# Nanobody mutations against a MIP18 family-like protein

The target is a MIP18 family-like domain-containing protein from Desulfurococcales.

Target sequence: MTNQDAASKVVERVEKALRRVIVPGFDIDVVSAGIVRLVRVSRDRRRVAIVLDYTGSDPSCFACRFLNWLLWGKLLQRIEEEMRREGFEAVEFFDYRTGLRLGQGEG

Starting nanobody, numbered sequentially along the chain: QVQLVESGGGLVRTGGSLRLSCAASGSISSNSYTKWYRQAPGLQREWIATIADKDFEFYASSVEGRFTGSRENEETVYLYLNNLEPEDTAVYYCEVIDEEARKSYWGQGTQVTVSS

Predicted complex (target, then binder):
Amino acid sequence: MTNQDAASKVVERVEKALRRVIVPGFDIDVVSAGIVRLVRVSRDRRRVAIVLDYTGSDPSCFACRFLNWLLWGKLLQRIEEEMRREGFEAVEFFDYRTGLRLGQGEG
Amino acid sequence: QVQLVESGGGLVRTGGSLRLSCAASGSISSNSYTKWYRQAPGLQREWIATIADKDFEFYASSVEGRFTGSRENEETVYLYLNNLEPEDTAVYYCEVIDEEARKSYWGQGTQVTVSS
């Protein structure tokens, strides 16, 4: 298995876990809703970065237009919990539209 | 006090390549990360890349697969532009976010022009 294949397998595992996170007020997971745009896993596989359509301006992310900042906080917390369940030590969030690192679940 | 200078822009034919650099003139914390933007005439500034650290680099879909960032050190970041198209014509900017200082710094931009 090449390094590229191994990285793809880890990313697929993360995406599968993210599909367990349901958008508040909708019967759809964050990946299918278009909220999660990109996933990256660190080389040591201890950290994961989740790139979200946080600003909600993408027409393909229908649910993004209905989330307020309070619900975004809860959604990020749920994603962080799922990633920690998968064994990641840290989760970093970025906005897809601006590339800005978002708030955090750090101590 | 920190100033950024973008360089490496220029005129290039379709399909060509350029390397942009973003160099800081002062101390940047190790917690900093770099964002790249571009602005075509008459359009809004568009985020195109985030170089957070050696492991986390993200690109807008419009440039994914063609543009690649690399971080030389805390003060210098490169953006490799490959397979350039006329639609890539813009002024390119870097922004460095120093999370420890809670400040961001901007450069003046470097012009990239892609001829057909």

All structures and binding effects here are computed, not measured.

## Trial 1: Lys103 to Arg

Does Lys103 to Arg make a better or a worse binder? Neither; predicted binding stays comparable. This CDR3 position has no lasting contact with the target before or after, and it keeps its positive charge. The starting design remains the incumbent, the best design so far.

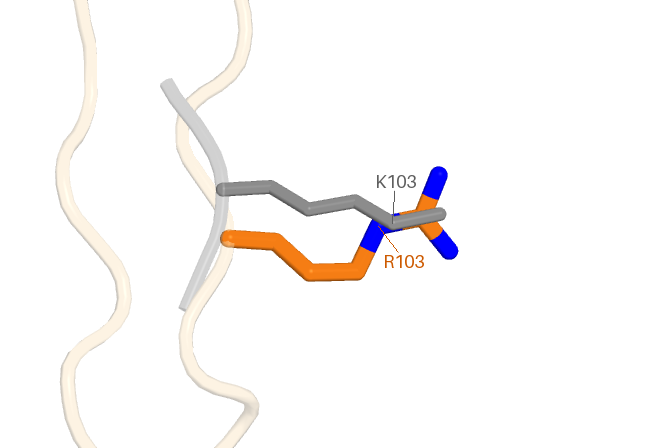
Lys103 to Arg, with the old side chain gray and the new one orange; target residues, blue in close-ups, are too distant to appear here. Throughout, dashed lines are the polar contacts of just the one model drawn; a bond that most other predictions lack is treated as absent in the text.

## Trial 2: Phe56 to Tyr

True or false: compared with the incumbent, Phe56 to Tyr changes binding very little. False; predicted binding deteriorates sharply. In CDR2, Phe56 nestles among the target's Arg40, Val41, Ser42, Arg47, Val48, Ala49 and Glu92. With Tyr, the binder cannot be placed reliably. The site may be too closely fitted to accept an added hydroxyl.

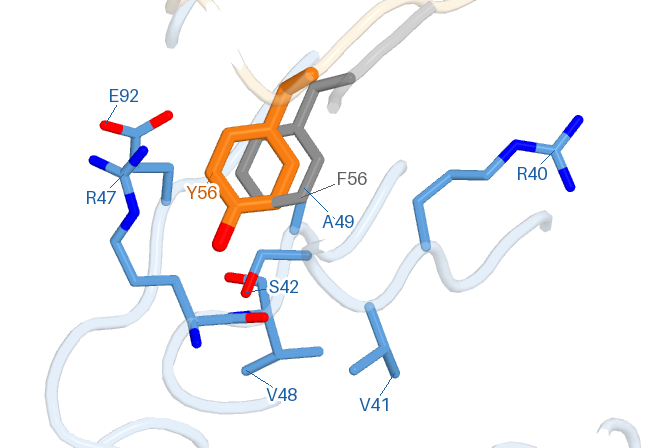
Phe56 to Tyr, with target residues including Arg40, Arg47, Ala49 and Glu92.

## Trial 3: Tyr33 to Glu

Were the binder to carry Tyr33 to Glu, how would it fare? Likely worse than the incumbent. Tyr33, in CDR1, lies against the target's Arg101 and hydrogen-bonds to its backbone. Glu could in principle pair with that arginine, but no dependable complex emerges. Opposite charge seems a poor substitute for Tyr's ring and hydroxyl.

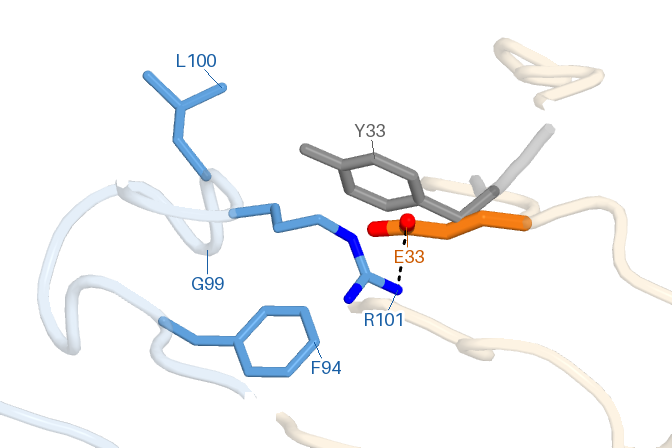
Tyr33 to Glu, near the target's Phe94, Gly99, Leu100 and Arg101.

## Trial 4: Tyr33 to Phe, Asp55 to Glu, Glu99 to Asp

Which binds more strongly, the incumbent or a variant with Tyr33 to Phe, Asp55 to Glu and Glu99 to Asp? The incumbent, by a wide predicted margin. The variant, whose placement is uncertain, lacks Tyr33's hydroxyl and resizes both acids. In the incumbent, Asp55 forms salt bridges with the target's Arg43 and Arg47, and Glu99 with its Arg101. This trial alone cannot apportion the loss.

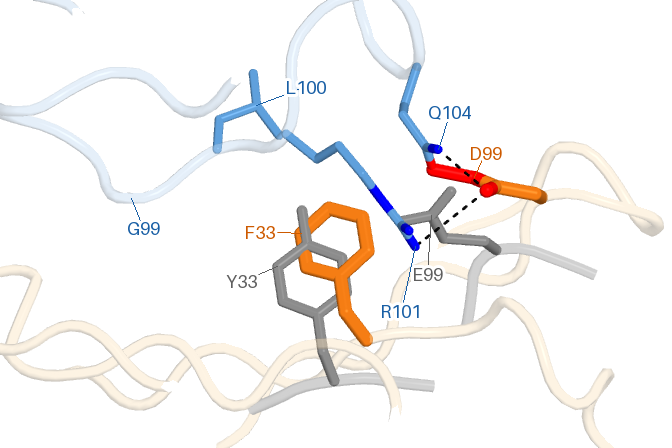
Tyr33 to Phe and Glu99 to Asp, beside the target's Gly99, Leu100, Arg101 and Gln104.

## Trial 5: Tyr33 to Phe

With only Tyr33 to Phe, does the binder hold the target more or less avidly than the incumbent? Far less avidly, the model predicts, and no clear binding arrangement is found. Phe keeps the ring but cannot hydrogen-bond to the backbone of the target's Arg101, suggesting that this bond matters. This mutation could by itself account for the previous trial's loss.

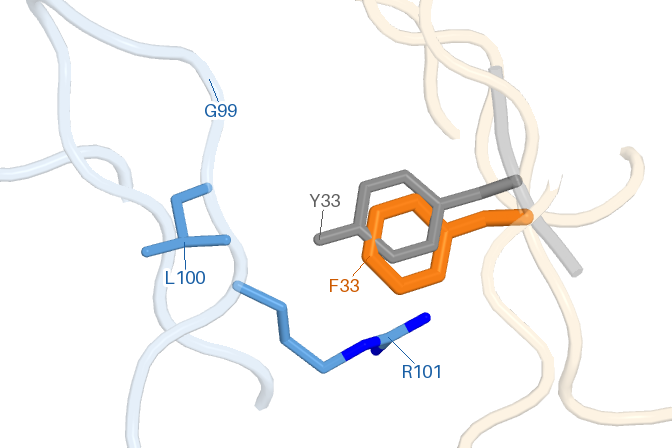
Tyr33 to Phe, beside the target's Gly99, Leu100 and Arg101.

## Trial 6: Asp55 to His

How does binding shift, if at all, with Asp55 to His? It shifts steeply downward in the prediction. Asp55, in CDR2, touches the target's Ser42 and pairs with its Arg43 and Arg47. His is bulkier and lacks the negative charge, which plausibly explains why the modelled complex becomes unreliable.

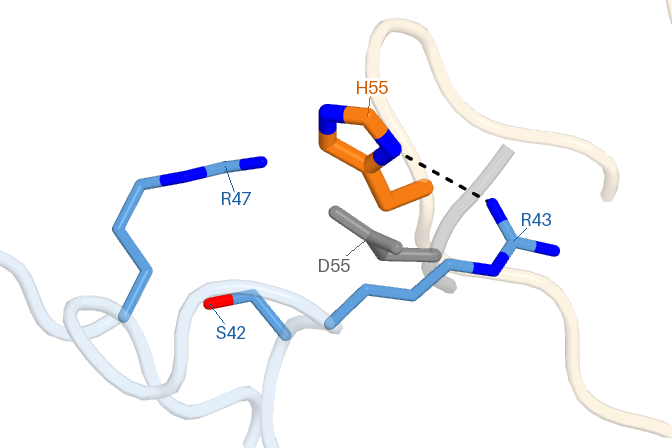
Asp55 to His, with the target's Ser42, Arg43 and Arg47.

## Trial 7: Phe56 to Asp, Phe58 to Leu, Tyr59 to Thr

Do Phe56 to Asp, Phe58 to Leu and Tyr59 to Thr make a better or a worse binder? A much worse one, as predicted, with no trustworthy position on the target. Phe58 adjoins Phe56's site, covering the target's Arg40, Ala49, Val51 and Phe94, while Tyr59 only grazes its Leu38. Losing both Phe rings probably removes much of the packing, though the effects are not separated.

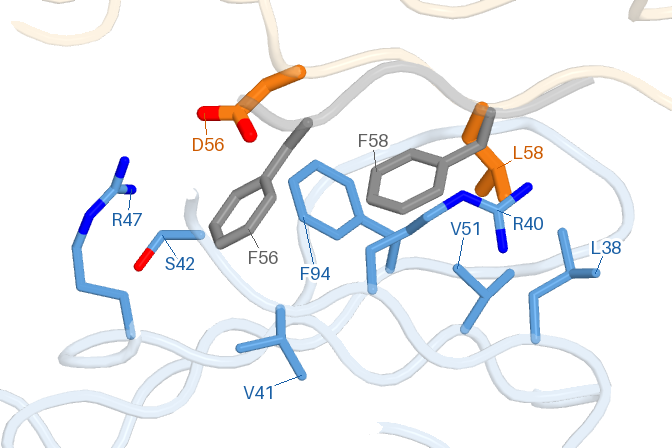
Phe56 to Asp and Phe58 to Leu, overlaid on the earlier design's pose near the target's Arg40, Arg47, Val51 and Phe94.

## Trial 8: Tyr33 to Ala

True or false: Tyr33 to Ala leaves binding much like the incumbent's. False; computed binding weakens, and the binder's position becomes doubtful. A methyl group can hardly reproduce Tyr's packing and hydrogen bond at the target's Arg101. The contacts do not explain why Ala and Glu cost less than Phe.

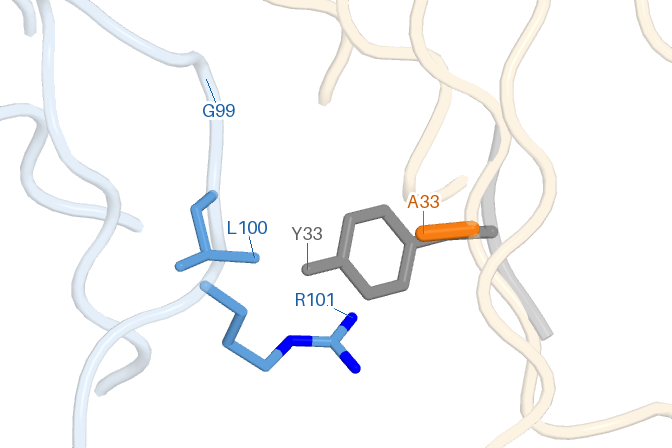
Tyr33 to Ala, overlaid on the earlier design's pose beside the target's Gly99, Leu100 and Arg101.

## Trial 9: Ala52 to Leu

Were the binder to carry Ala52 to Leu, how would it fare? Likely far better than the incumbent. Ala52, in CDR2, touches only the target's Phe94, whereas Leu also reaches its Glu92. The binder's Asp53 no longer sits close to that like-charged Glu92. Fuller packing and less repulsion may both contribute. This variant becomes the incumbent.

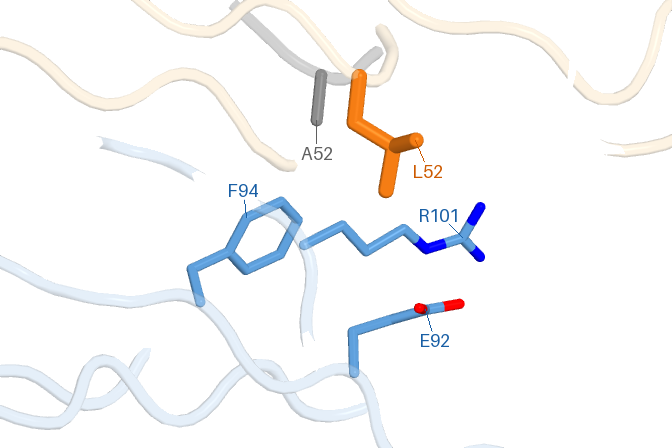
Ala52 to Leu, with the target's Glu92, Phe94 and Arg101.

## Trial 10: Lys35 to Gln, Phe56 to Asp, Arg102 to Asn

Which binds more strongly, the incumbent or a variant with Lys35 to Gln, Phe56 to Asp and Arg102 to Asn? The incumbent is predicted to be much stronger, and the variant has no convincing fit. Lys35 hydrogen-bonds to the backbone of the target's Thr98, while the binder's Arg102 makes no stable contact. Putting a small, charged Asp in Phe56's close-packed site is a likely cause, but Gln35 may share the blame.

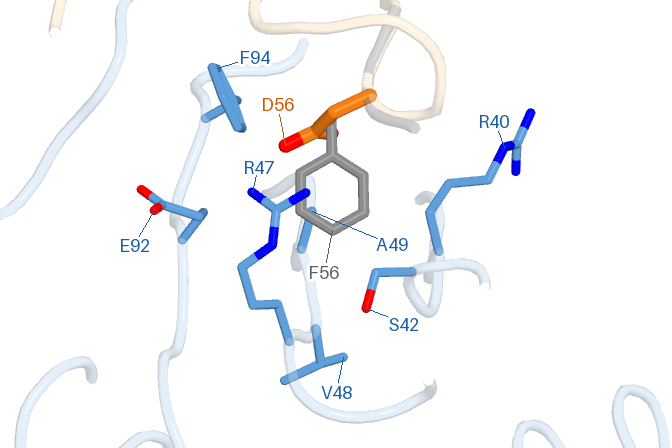
Phe56 to Asp, overlaid on the earlier design's pose among target residues including Arg40, Arg47, Ala49 and Glu92.

## Trial 11: Phe58 to Val

Does the Phe58 to Val variant bind more or less avidly than the incumbent? Much less avidly, by prediction. Phe58 spans the target's Leu38, Arg40, Ala49, Val51 and Phe94; Val reaches only Phe94. The binder's Tyr33, Lys35 and Thr50 also lose their hydrogen bonds to the target's backbone. New links, including binder Tyr33 to target Glu106 and binder Glu57 to target Arg43, do not compensate. The ring appears to help seat the whole interface.

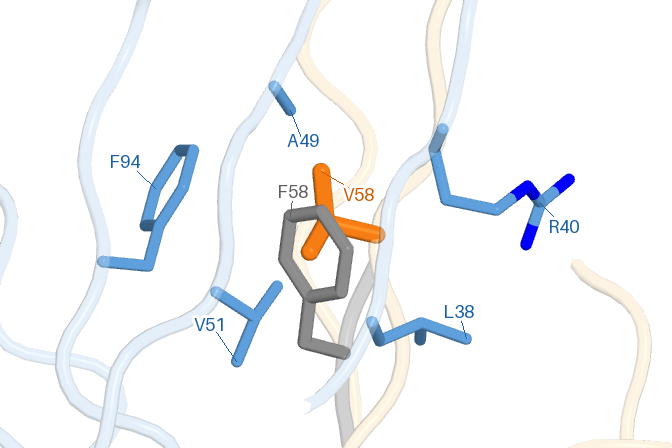
Phe58 to Val, with the target's Leu38, Arg40, Ala49, Val51 and Phe94.

## Trial 12: Asp55 to Asn, Phe56 to Ser, Glu99 to Asp

How does binding shift with Asp55 to Asn, Phe56 to Ser and Glu99 to Asp? Predicted binding falls a long way, and the complex is poorly defined. Asn cannot form Asp55's salt bridges to the target's Arg43 and Arg47, Ser is much smaller than Phe56, and Asp shortens Glu99's reach toward the target's Arg101. Any of these could contribute.

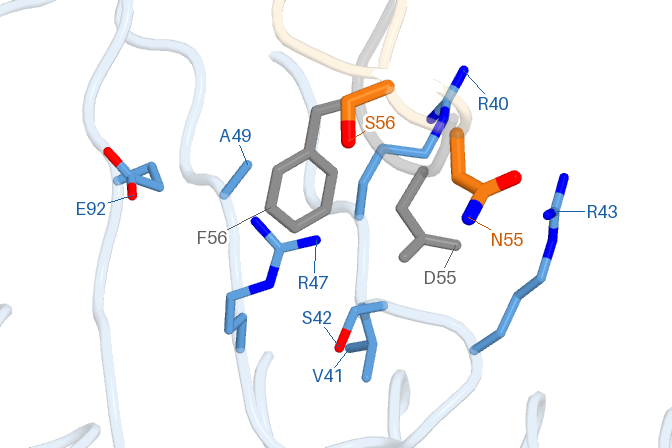
Phe56 to Ser and Asp55 to Asn, overlaid on the earlier design's pose near the target's Arg40, Ser42, Arg43 and Arg47.

## Trial 13: Lys54 to Asp, Phe56 to Val, Glu99 to Asn

Do Lys54 to Asp, Phe56 to Val and Glu99 to Asn make a better or a worse binder? A far worse one in the model, which cannot settle on a placement. Lys54 hydrogen-bonds to the target's Arg43 through its own backbone, which Asp could also do. Asn99 gives up the charge that pairs with the target's Arg101. Val56 is hydrophobic but probably too small, although its effect is not isolated.

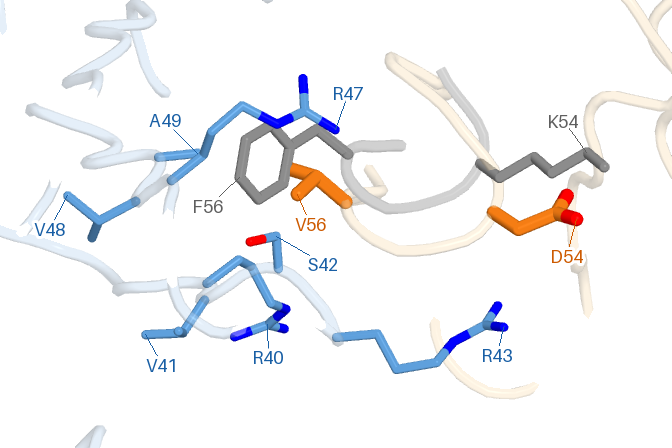
Phe56 to Val and Lys54 to Asp, near the target's Arg40, Arg43, Arg47 and Ala49.

## Trial 14: Asn31 to Asp, Leu52 to Pro, Glu57 to Asp

True or false: Asn31 to Asp, Leu52 to Pro and Glu57 to Asp together change binding very little. False; modelled binding deteriorates greatly. Asp31 gains a salt bridge to the target's Arg101, and Asp57 a backbone hydrogen bond to its Arg40. However, Pro52 loses touch with the target's Glu92, which the binder's Asp53 again approaches, and the binder's Phe58 slips off the target's Leu38 and Arg40. Lost packing seems to outweigh the polar gains.

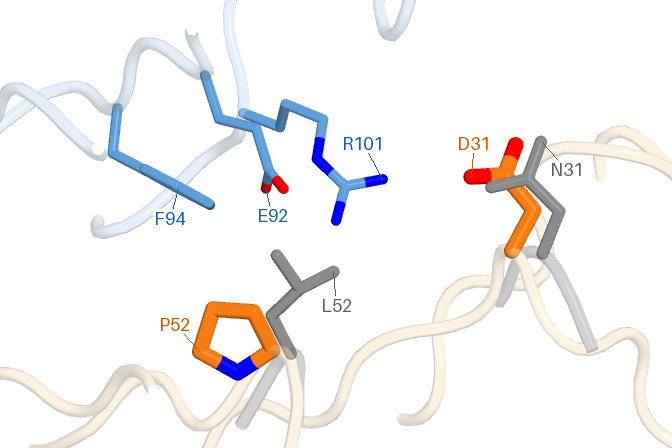
Leu52 to Pro and Asn31 to Asp, with the target's Glu92, Phe94 and Arg101.

## Trial 15: Lys54 to Glu, Ala101 to Val, Lys103 to Arg

Were the binder to carry Lys54 to Glu, Ala101 to Val and Lys103 to Arg, how would it fare? Likely better than the incumbent. Glu54 rests against the target's Arg43 and forms a salt bridge, replacing a like charge with an opposite one. The binder's Glu99 loses its bridge to the target's Arg101. Neither binder position 101 nor 103 holds a contact before or after, so Glu54 is the plausible, but unproven, source of the gain. All three mutations pass into the new incumbent.

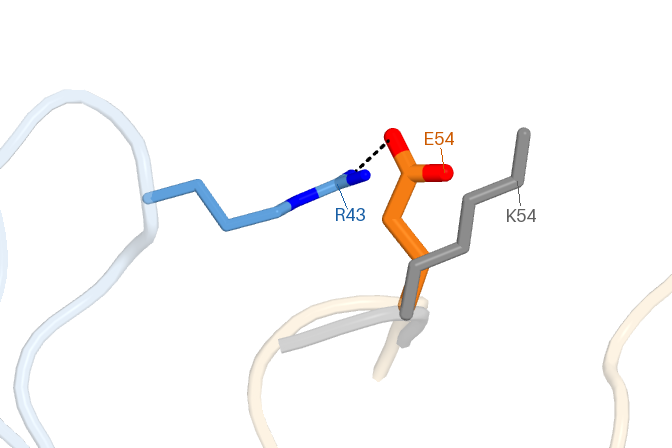
Lys54 to Glu, beside the target's Arg43.

## Trial 16: Leu52 to Ala, Val101 to Pro, Ser104 to Asn

Which binds more strongly, the incumbent or a variant with Leu52 to Ala, Val101 to Pro and Ser104 to Asn? The incumbent, with a large predicted lead. Leu52 now touches the target's Glu92, Phe94 and Arg101; Ala keeps only Phe94, and the binder's Asp53 again nears that Glu92. This mirrors trial 9, though the CDR3 mutations, which make no steady contact, could also affect the loop's shape.

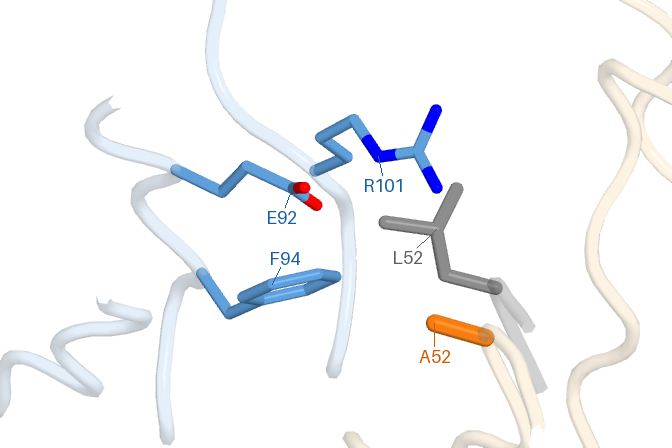
Leu52 to Ala, with the target's Glu92, Phe94 and Arg101.

## The best design

The best design comes from trial 15 and carries Ala52 to Leu, Lys54 to Glu, Ala101 to Val and Lys103 to Arg. It is predicted to bind far better than the start, with moderate confidence in the interface.

Its sequence: QVQLVESGGGLVRTGGSLRLSCAASGSISSNSYTKWYRQAPGLQREWIATILDEDFEFYASSVEGRFTGSRENEETVYLYLNNLEPEDTAVYYCEVIDEEVRRSYWGQGTQVTVSS

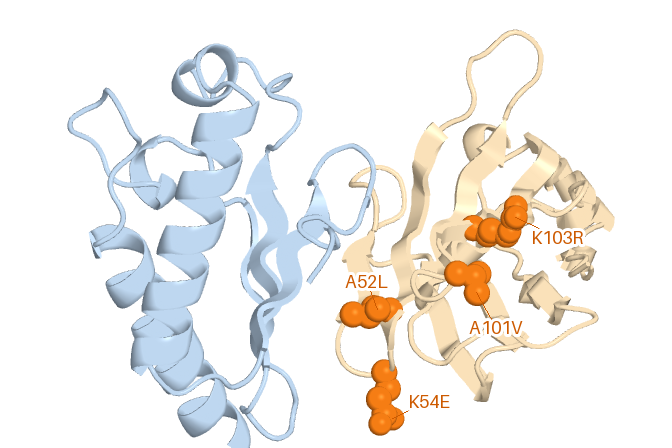
The final complex, with the target pale blue, the binder pale orange and side chains that differ from the start as orange spheres.

## What this target wants

The predictions favor a CDR2 that lays hydrophobic side chains across the target's strands: Phe56 between the target's Arg40 and Arg47, Phe58 over its Ala49, Val51 and Phe94, and Leu52 against its Glu92 and Phe94. Alongside, they favor acids facing the target's Arg43 and Arg47, with the best support for the binder's Asp55 and less direct support for Glu54. The binder's Tyr33 appears to need its hydroxyl, joining Lys35 and Thr50 in hydrogen-bonding to the backbone of the target's Thr98–Arg101 loop.

The predictions argue against shrinking binder residues 52, 56 or 58, adding a hydroxyl at 56, removing the charge at 55, or bringing an acid close to the target's Glu92. An extra salt bridge is not expected to make up for lost packing.